Nanobody substitutions against a bacterial WYL domain

The target was a bacterial WYL domain-containing protein, of which the sequence used may represent a single domain. Its site combined strand and loop residues, several of them charged, with a helical surface rich in leucine and isoleucine. All structures and binding effects described here came from computation, and none is an experimental finding.

Target sequence: MQAKLLVDKKIMAHLVNSKKYYGLIEEVETDQGMELTFETEWISDGFPRWLITFADYATVLEPESLRIRLNELLVKMTD

Starting nanobody: QVQLQESGGGLVQAGGSLRLSCAASGSTSSIKYVGWYRQAPGKEREQVAGINRRGLAYYADSVKGRFTISRDNDTVYLQMNSLKPEDTAVYYCAASFGYFGLSRGGRNYWGQGTQVTVSS

Modelled complex:
């Protein structure tokens, strides 16, 4: 299963080891930020919880189901 | 306590451009994400673009390269270029307190919608 994110360049130095751990398969620099593609198990365990820590320093490009899942987790965490 | 006001819709010939605006008022500091959605007759509403407070943007495949979402403080814009008849729909802006899009069970706010009609 693949997930694609657009990530602010400012946080990339903090992700050197963790991005490999979570299954980074492609990293592309664009004028809007870094596009990171992960091959990972579907959103169950640590991957979505790790993504939430980015807050607005990342946005999900694909898939839509990951976007929905992350916001569901955020609602549960703040209630 | 967030209100969204859409503007900029209308009738345009295929190949033309329109710029939609979504002005937010009220408790806007809690808005983390603004999206543009559209609904054509007989179809389900779909997200076409989204932007967070840092300016990171999402686009649906059907509009990539043609639409650009941007923000200036509490106003979010959708620049629509190279319009096609299949872009005909009511366009809605929506604001969320969630970082990654609209939030099930959380607070989301919707504008009234603005009609975009693209003639062939």
């Amino acid at each position: 299963m693949q997930a694609k994110l657009l990530v602010d360049k400012k946080i990339m130095a903090h992700l050197v080891n963790s991005k490999k751990y979570y299954g980074l398969i492609e990293e592309v620099e664009t004028d809007q930020g870094m596009e990171l593609t992960f091959e990972t198990e579907w959103i169950s365990d640590g991957f979505p919880r790790w993504l939430i820590t980015f807050a607005d320093y990342a946005t999900v490009l694909e898939p839509e189901s990951l976007r929905i899942r992350l916001n569901e987790l955020l609602v549960k965490m703040t209630d | 306590q967030v209100q969204l006001q859409e503007s900029g819709g209308g009738l345009v010939q295929a190949g033309g451009s329109l710029r939609l605006s979504c002005a937010a008022s009220g408790s806007t500091s809690s808005i983390k994400y603004v999206g543009w959605y559209r609904q054509a007759p007989g179809k389900e509403r779909e997200q076409v673009a989204g932007i967070n407070r840092r300016g990171l943007a999402y686009y649906a495949d059907s509009v990539k390269g043609r639409f650009t979402i941007s923000r200036d403080n509490d106003t979010v814009y959708l620049q629509m270029n190279s319009l096609k008849p299949e872009d005909t729909a009511v366009y809605y802006c929506a604001a969320s307190f969630g970082y990654f899009g609209l939030s099930r069970g959380g607070r989301n706010y919707w504008g009234q919608g603005t009609q975009v009609t693209v003639s062939s």

Numbering runs sequentially along each chain, not by an antibody scheme. Substitutions always belong to the binder, and the residues they touch belong to the target. At the start, the binder's CDR2 loop lay against target Leu6, Asp8 and the stretch from Asp56 to Leu61, while CDR3 met the helical surface around target Asn71. Each mutant was built on the best design so far and compared with it.

The first mutant was R54W+F100Y+L102H. Arg54 had formed a salt bridge with target Asp8, Phe100 had rested on Ile52, Leu70 and Leu74, and the Leu102 backbone had hydrogen-bonded to Asn71. The mutant ranked far lower and was dropped. It had no reliable binding pose, and although losing the salt bridge was a plausible cause, the three changes could not be separated.

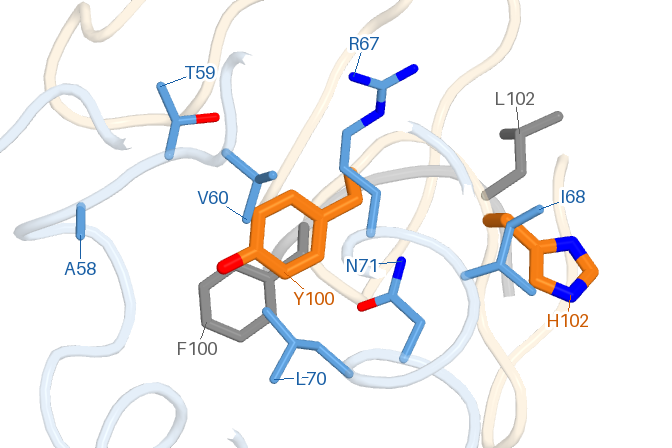
F100Y and L102H are overlaid on the earlier pose near target Arg67, Leu70 and Asn71, with old side chains gray, new ones orange and target residues blue. Only one of the repeated predictions is pictured each time, with dashes for its possible hydrogen bonds; the discussion ignores those that don't recur across predictions.

In Y58F+Y99S+F100W, Tyr58 had touched target Leu61 and Arg67, Tyr99 had touched Ala55, Asp56 and Leu74, and Phe100 had covered Ile52, Leu70 and Leu74. This mutant outperformed the start in silico and was carried forward. Phe58 kept the same partners, Ser99 made only faint contact, and Trp100 spread across Leu51, Ala58, Thr59, Val60, Arg67, Leu70 and Asn71. Binder Asn52 also gained a hydrogen bond to the target's Ala58 backbone. The broader ring may have helped, though no substitution was isolated.

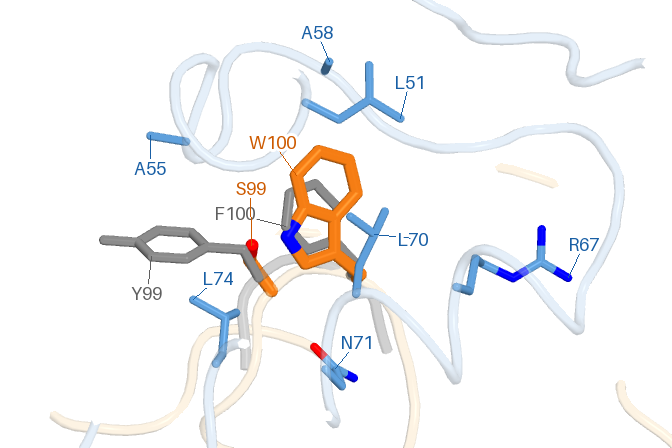
F100W and Y99S are shown with target Leu51, Ala55, Arg67, Leu70 and Asn71.

G98L+S99A+W100Y replaced that tryptophan, along with Gly98, which had grazed target Asn71 and Leu74, and Ser99, which had grazed Ala55 and Asn71. Predicted affinity was higher, making this the best design so far. Leu98 settled against Asn71 and Val75, Ala99 stayed peripheral, and Tyr100 lay on Ile52, Arg67, Leu70 and Leu74. The new hydrogen bond from binder Asn52 disappeared, as did a salt bridge from binder Arg104 to target Glu72. Added nonpolar contact along the helix may have outweighed these losses.

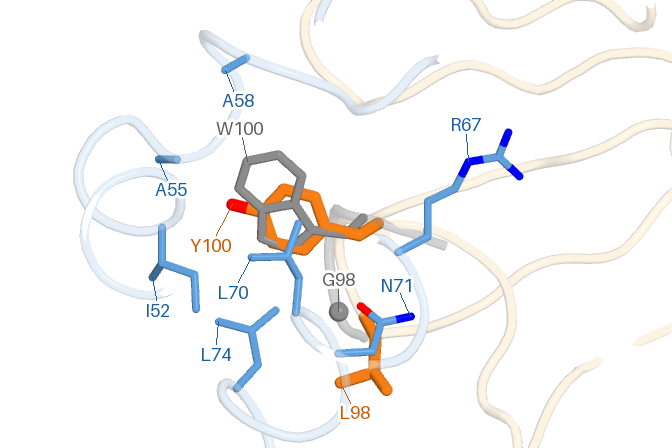
W100Y and G98L are shown with target Ile52, Arg67, Leu70, Asn71 and Leu74.

Y33H altered a CDR1 residue that had no lasting contact with the target. The substitution was predicted to stabilize the complex and was retained. His33 made no lasting contact either, although binder Asn52 now rested against target Asp56. The contacts offered no direct explanation, so the effect may have come through the neighboring loops.

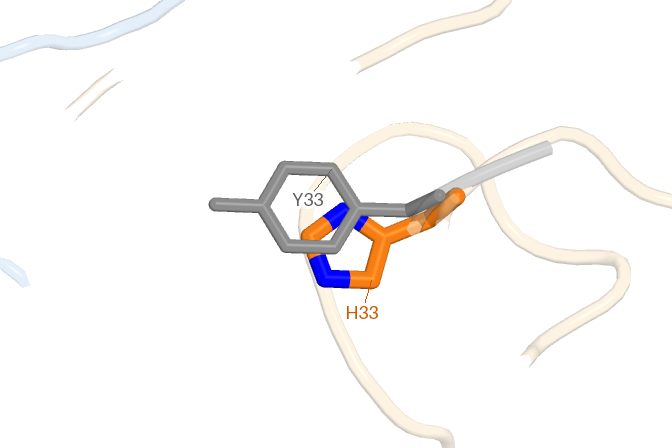
Y33H is shown with no target residue close enough to be drawn.

L56V shortened a CDR2 side chain that had lain across target Leu6, Tyr57, Ala58 and Thr59. The modelled interaction became much weaker. Val56 reached only Leu6 and Thr59, and binder Asn52 traded its hydrogen bond to the target's Asp56 backbone for one to Thr59. Valine is nonpolar too, but it was probably too short to fill this surface.

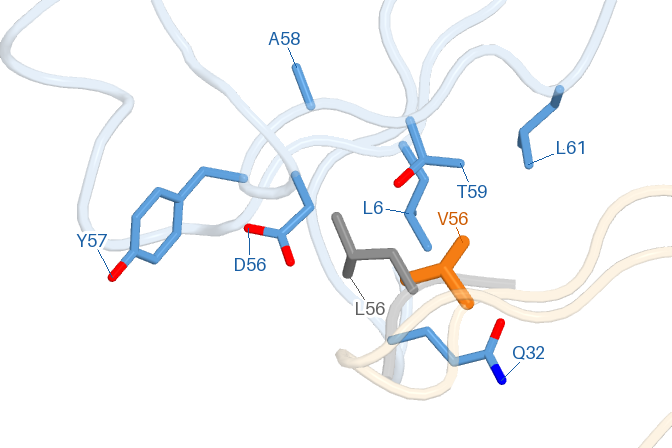
L56V is shown with target Leu6, Tyr57, Ala58 and Thr59.

L98A+G101D+L102I changed Leu98, which had touched target Asn71 and Val75, and two residues whose backbones had hydrogen-bonded to Asn71. It underperformed in silico by a wide margin. Ala98 had no stable contact, Asp101 kept its backbone bond, and Ile102 touched Leu74 instead of bonding to Asn71. Binder Tyr100 left target Arg67, and binder Asn52 left target Asp56, suggesting that a rearranged CDR3 had disturbed the wider interface.

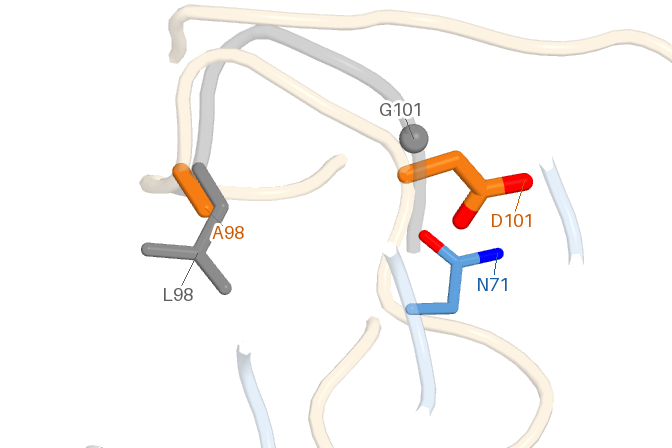
L98A and G101D are shown near target Asn71, with the old binder overlaid on the new pose.

Next came R54H+L98K+R104N. Besides pairing with target Asp8, Arg54 had leaned on Asp56 and Tyr57 and hydrogen-bonded to the latter. Leu98 had touched Asn71 and Val75, and Arg104 had touched Ile68. Predicted affinity was far lower, and the model could not place the binder with confidence. Histidine lacks arginine's reach and dependable charge, and lysine would bring a charge beside a valine, so either might have contributed.

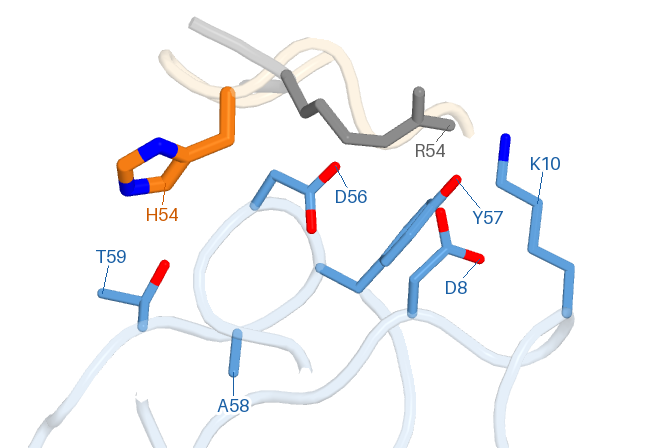
R54H is shown with target Asp8, Lys10, Asp56 and Tyr57.

R54F changed only the arginine that had engaged target Asp8, Asp56 and Tyr57. It was predicted to destabilize the complex greatly, and no dependable pose emerged. Phenylalanine can form neither a salt bridge nor a side-chain hydrogen bond. Those interactions apparently mattered more than any repulsion between the arginine and the target's nearby Lys10.

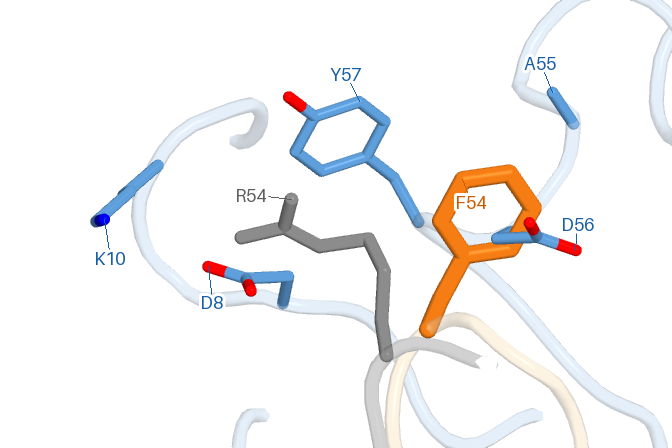
R54F is overlaid on the earlier pose near target Asp8, Lys10, Asp56 and Tyr57.

In A57L+F58E+Y100L, Ala57 had brushed target Leu6, Thr59 and Leu61, Phe58 had touched Leu61 and Arg67, and Tyr100 had contacted Leu51, Ile52, Arg67, Leu70 and Leu74. The mutant ranked far lower, with its placement uncertain. Removing two aromatic rings and putting a charge beside target Leu61 probably cost nonpolar contact, though the individual effects were unknown.

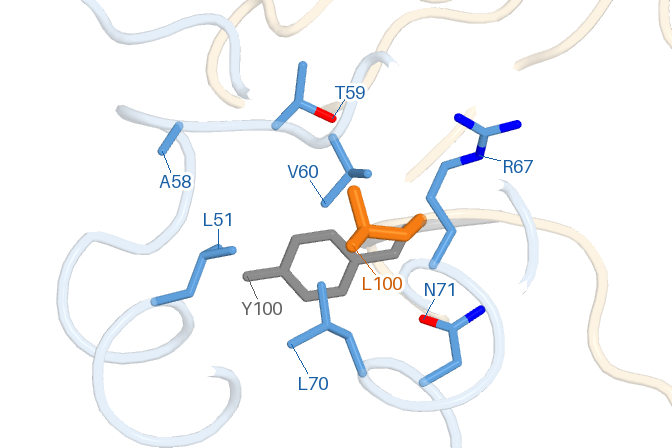
Y100L is overlaid on the earlier pose near target Leu51, Arg67, Leu70 and Asn71.

R54I+F58Y+L102Y replaced the arginine paired with target Asp8, the phenylalanine on Leu61 and Arg67, and the leucine whose backbone had bonded to Asn71. The modelled interaction weakened sharply. Ile54 still touched Asp8, Asp56 and Tyr57, but without the salt bridge or hydrogen bond. Tyr58 kept the same partners, and Tyr102 only skimmed Asn71. New contacts, including a hydrogen bond from binder Gln47 to target Arg67, apparently could not replace the lost polar interactions.

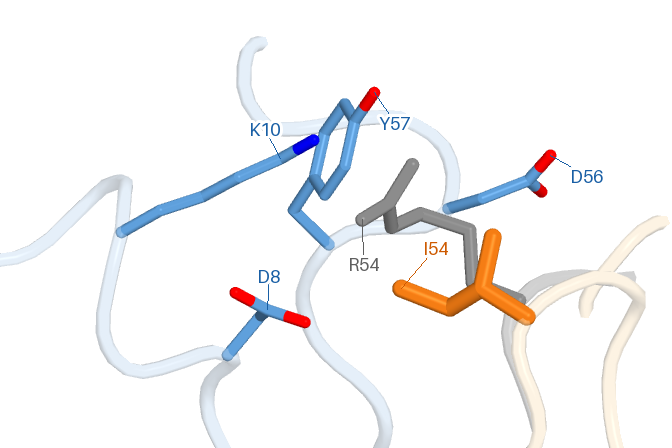
R54I is shown with target Asp8, Lys10, Asp56 and Tyr57.

R54Y put a hydroxyl-bearing ring in place of the arginine beside target Asp8, Asp56 and Tyr57. Predicted affinity fell steeply, and the binder found no trustworthy position. Tyrosine can donate a hydrogen bond, so the result suggested that this ability was insufficient without arginine's charge or flexibility.

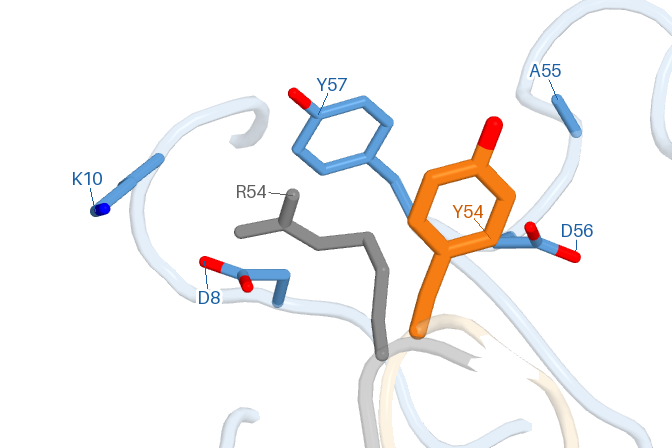
R54Y is overlaid on the earlier pose near target Asp8, Asp56 and Tyr57.

L98G restored the original glycine where leucine had touched target Asn71 and Val75. The reversion underperformed heavily in silico. Gly98 only grazed Asn71, and Val75 lost its partner. Gains elsewhere, including a salt bridge from binder Arg54 to target Asp56, did not compensate. This mutant isolated the value of Leu98, which probably covered nonpolar surface and may also have made the loop less floppy.

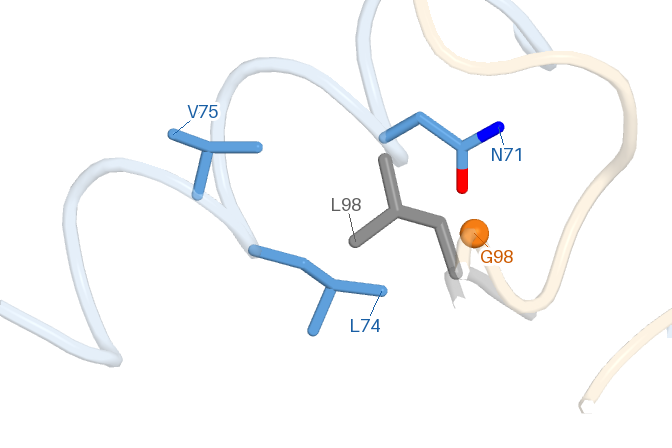
L98G is shown with target Asn71, Leu74 and Val75.

R54W, now on its own, replaced the arginine that had paired with target Asp8 and bonded to Tyr57. It ranked far below the best design so far and gave no credible pose. A large neutral ring seemed no substitute for a positive charge among aspartates. This substitution could therefore have accounted for the first mutant's result, although the background differed.

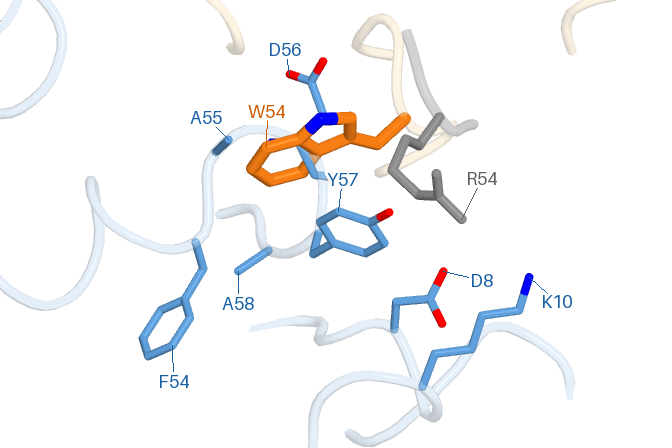
R54W is overlaid on the earlier pose near target Asp8, Asp56 and Tyr57.

R53H changed the neighboring arginine, which had made only glancing contact with target Asp56. The complex was predicted to be strongly destabilized, and its geometry was left unresolved. So faint a contact did not explain so large an effect. Arg53 may have supported the shape of CDR2 or supplied longer-range attraction to the acidic loop.

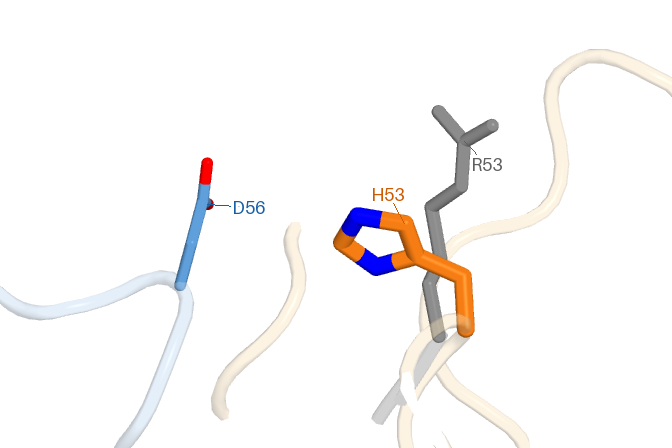
R53H is shown with target Asp56.

In R54S+L56F+F58Y, Arg54 had paired with target Asp8, Leu56 had covered Leu6, Tyr57, Ala58 and Thr59, and Phe58 had touched Leu61 and Arg67. Predicted affinity was much lower, with no well-defined pose. Serine could not preserve the salt bridge, which may have been reason enough, so little could be learned about the other two substitutions.

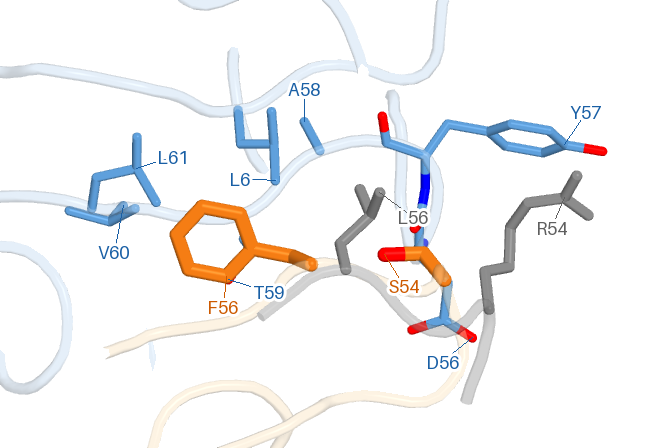
L56F and R54S are overlaid on the earlier pose near target Leu6, Asp56, Tyr57 and Thr59.

L102D changed a residue whose contact had been a backbone hydrogen bond to target Asn71. The modelled interaction grew far weaker. Asp102 lay against Ile68, the backbone bond was gone, and binder Asn52 no longer rested on target Asp56. As with isoleucine and tyrosine here, the bond did not survive, suggesting that the leucine side chain helped to position the backbone.

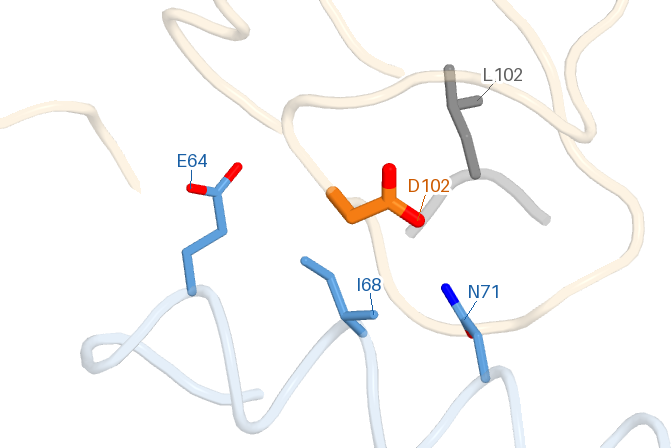
L102D is shown near target Glu64, Ile68 and Asn71, with the old binder overlaid on the new pose.

L56H introduced a polar ring where leucine had lain on target Leu6, Tyr57, Ala58 and Thr59. It ranked much lower. His56 touched Leu6, Asp8, Tyr57 and Thr59 and hydrogen-bonded to Thr59, but, like valine, it missed Ala58. The new bond probably did not repay the loss of leucine's close nonpolar fit.

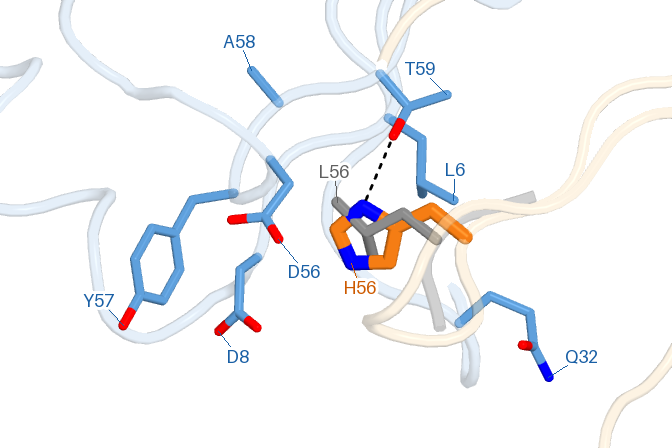
L56H is shown with target Leu6, Asp8, Tyr57, Ala58 and Thr59.

In A57D+G101K+R104I, Ala57 had sat lightly against target Leu6, Thr59 and Leu61, the Gly101 backbone had bonded to Asn71, and Arg104 had touched Ile68. The mutant underperformed greatly in silico and could not be positioned reliably. A charge beside leucines, or a long side chain replacing glycine, might have been responsible, but neither was tested alone.

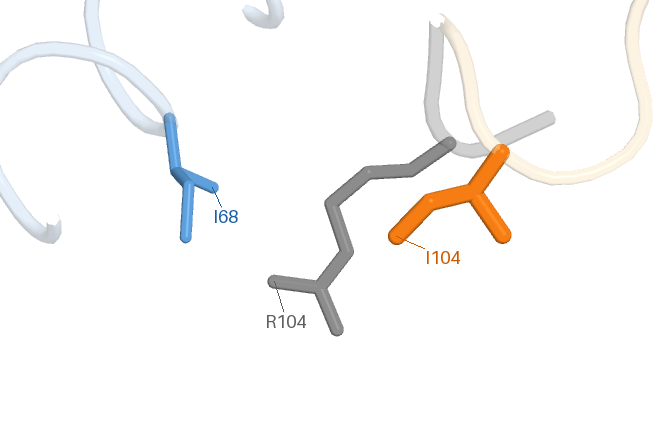
R104I is overlaid on the earlier pose near target Ile68.

N52S+L56E+L102M replaced Asn52, which had hydrogen-bonded to the target's Asp56 backbone, Leu56, which had covered Leu6 and Tyr57 through Thr59, and Leu102, whose backbone had bonded to Asn71. Predicted affinity dropped a long way, and the pose was uncertain. Glutamate on a partly nonpolar patch near target Asp8 was a likely liability, though the other changes may also have mattered.

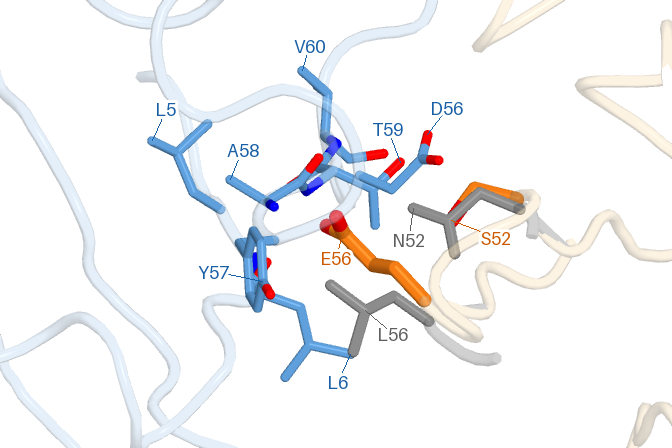
L56E and N52S are overlaid on the earlier pose near target Leu6, Asp56, Tyr57 and Thr59.

The best design overall was the one reached with Y33H, which differed from the start by Y33H+Y58F+G98L+Y99A+F100Y. It ranked far higher than the starting nanobody, and its interface was predicted with confidence.

Final design: QVQLQESGGGLVQAGGSLRLSCAASGSTSSIKHVGWYRQAPGKEREQVAGINRRGLAFYADSVKGRFTISRDNDTVYLQMNSLKPEDTAVYYCAASFLAYGLSRGGRNYWGQGTQVTVSS

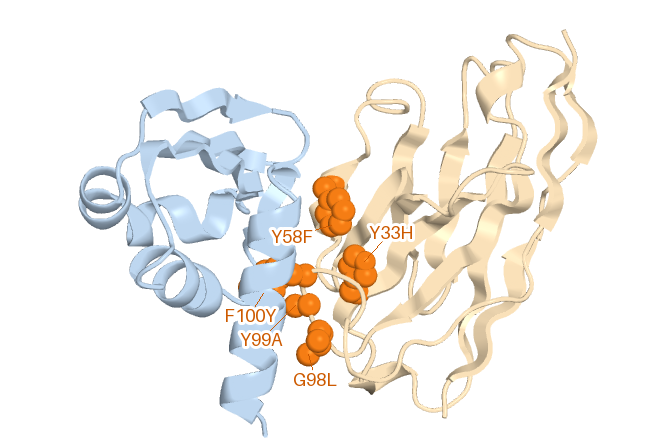
The final complex is shown with the target pale blue, the binder pale orange and the side chains that differ from the start as orange spheres.

On the strand and loop side of the site, the predictions favored arginine at binder position 54, paired with target Asp8, and leucine at 56, spanning target Leu6 and Tyr57 through Thr59. They also favored keeping binder Arg53 and having histidine at 33, for reasons the contacts left unclear. Binder Asn52, bonded to the target's Asp56 backbone, and binder Phe58, against target Leu61 and Arg67, completed this side, although neither was varied alone.

On the helical side, the predictions favored leucine at binder position 98, against target Val75, and leucine at 102, with the backbone of 100 through 102 hydrogen-bonded to target Asn71. Every leading design had an aromatic ring at 100 against target Leu70, and a small residue sufficed at 99. The changes to avoid, according to the predictions, were a neutral residue at 54, a shorter or polar one at 56, removal of the side chain at 98, and substitutions at 102 that pull the backbone away from target Asn71.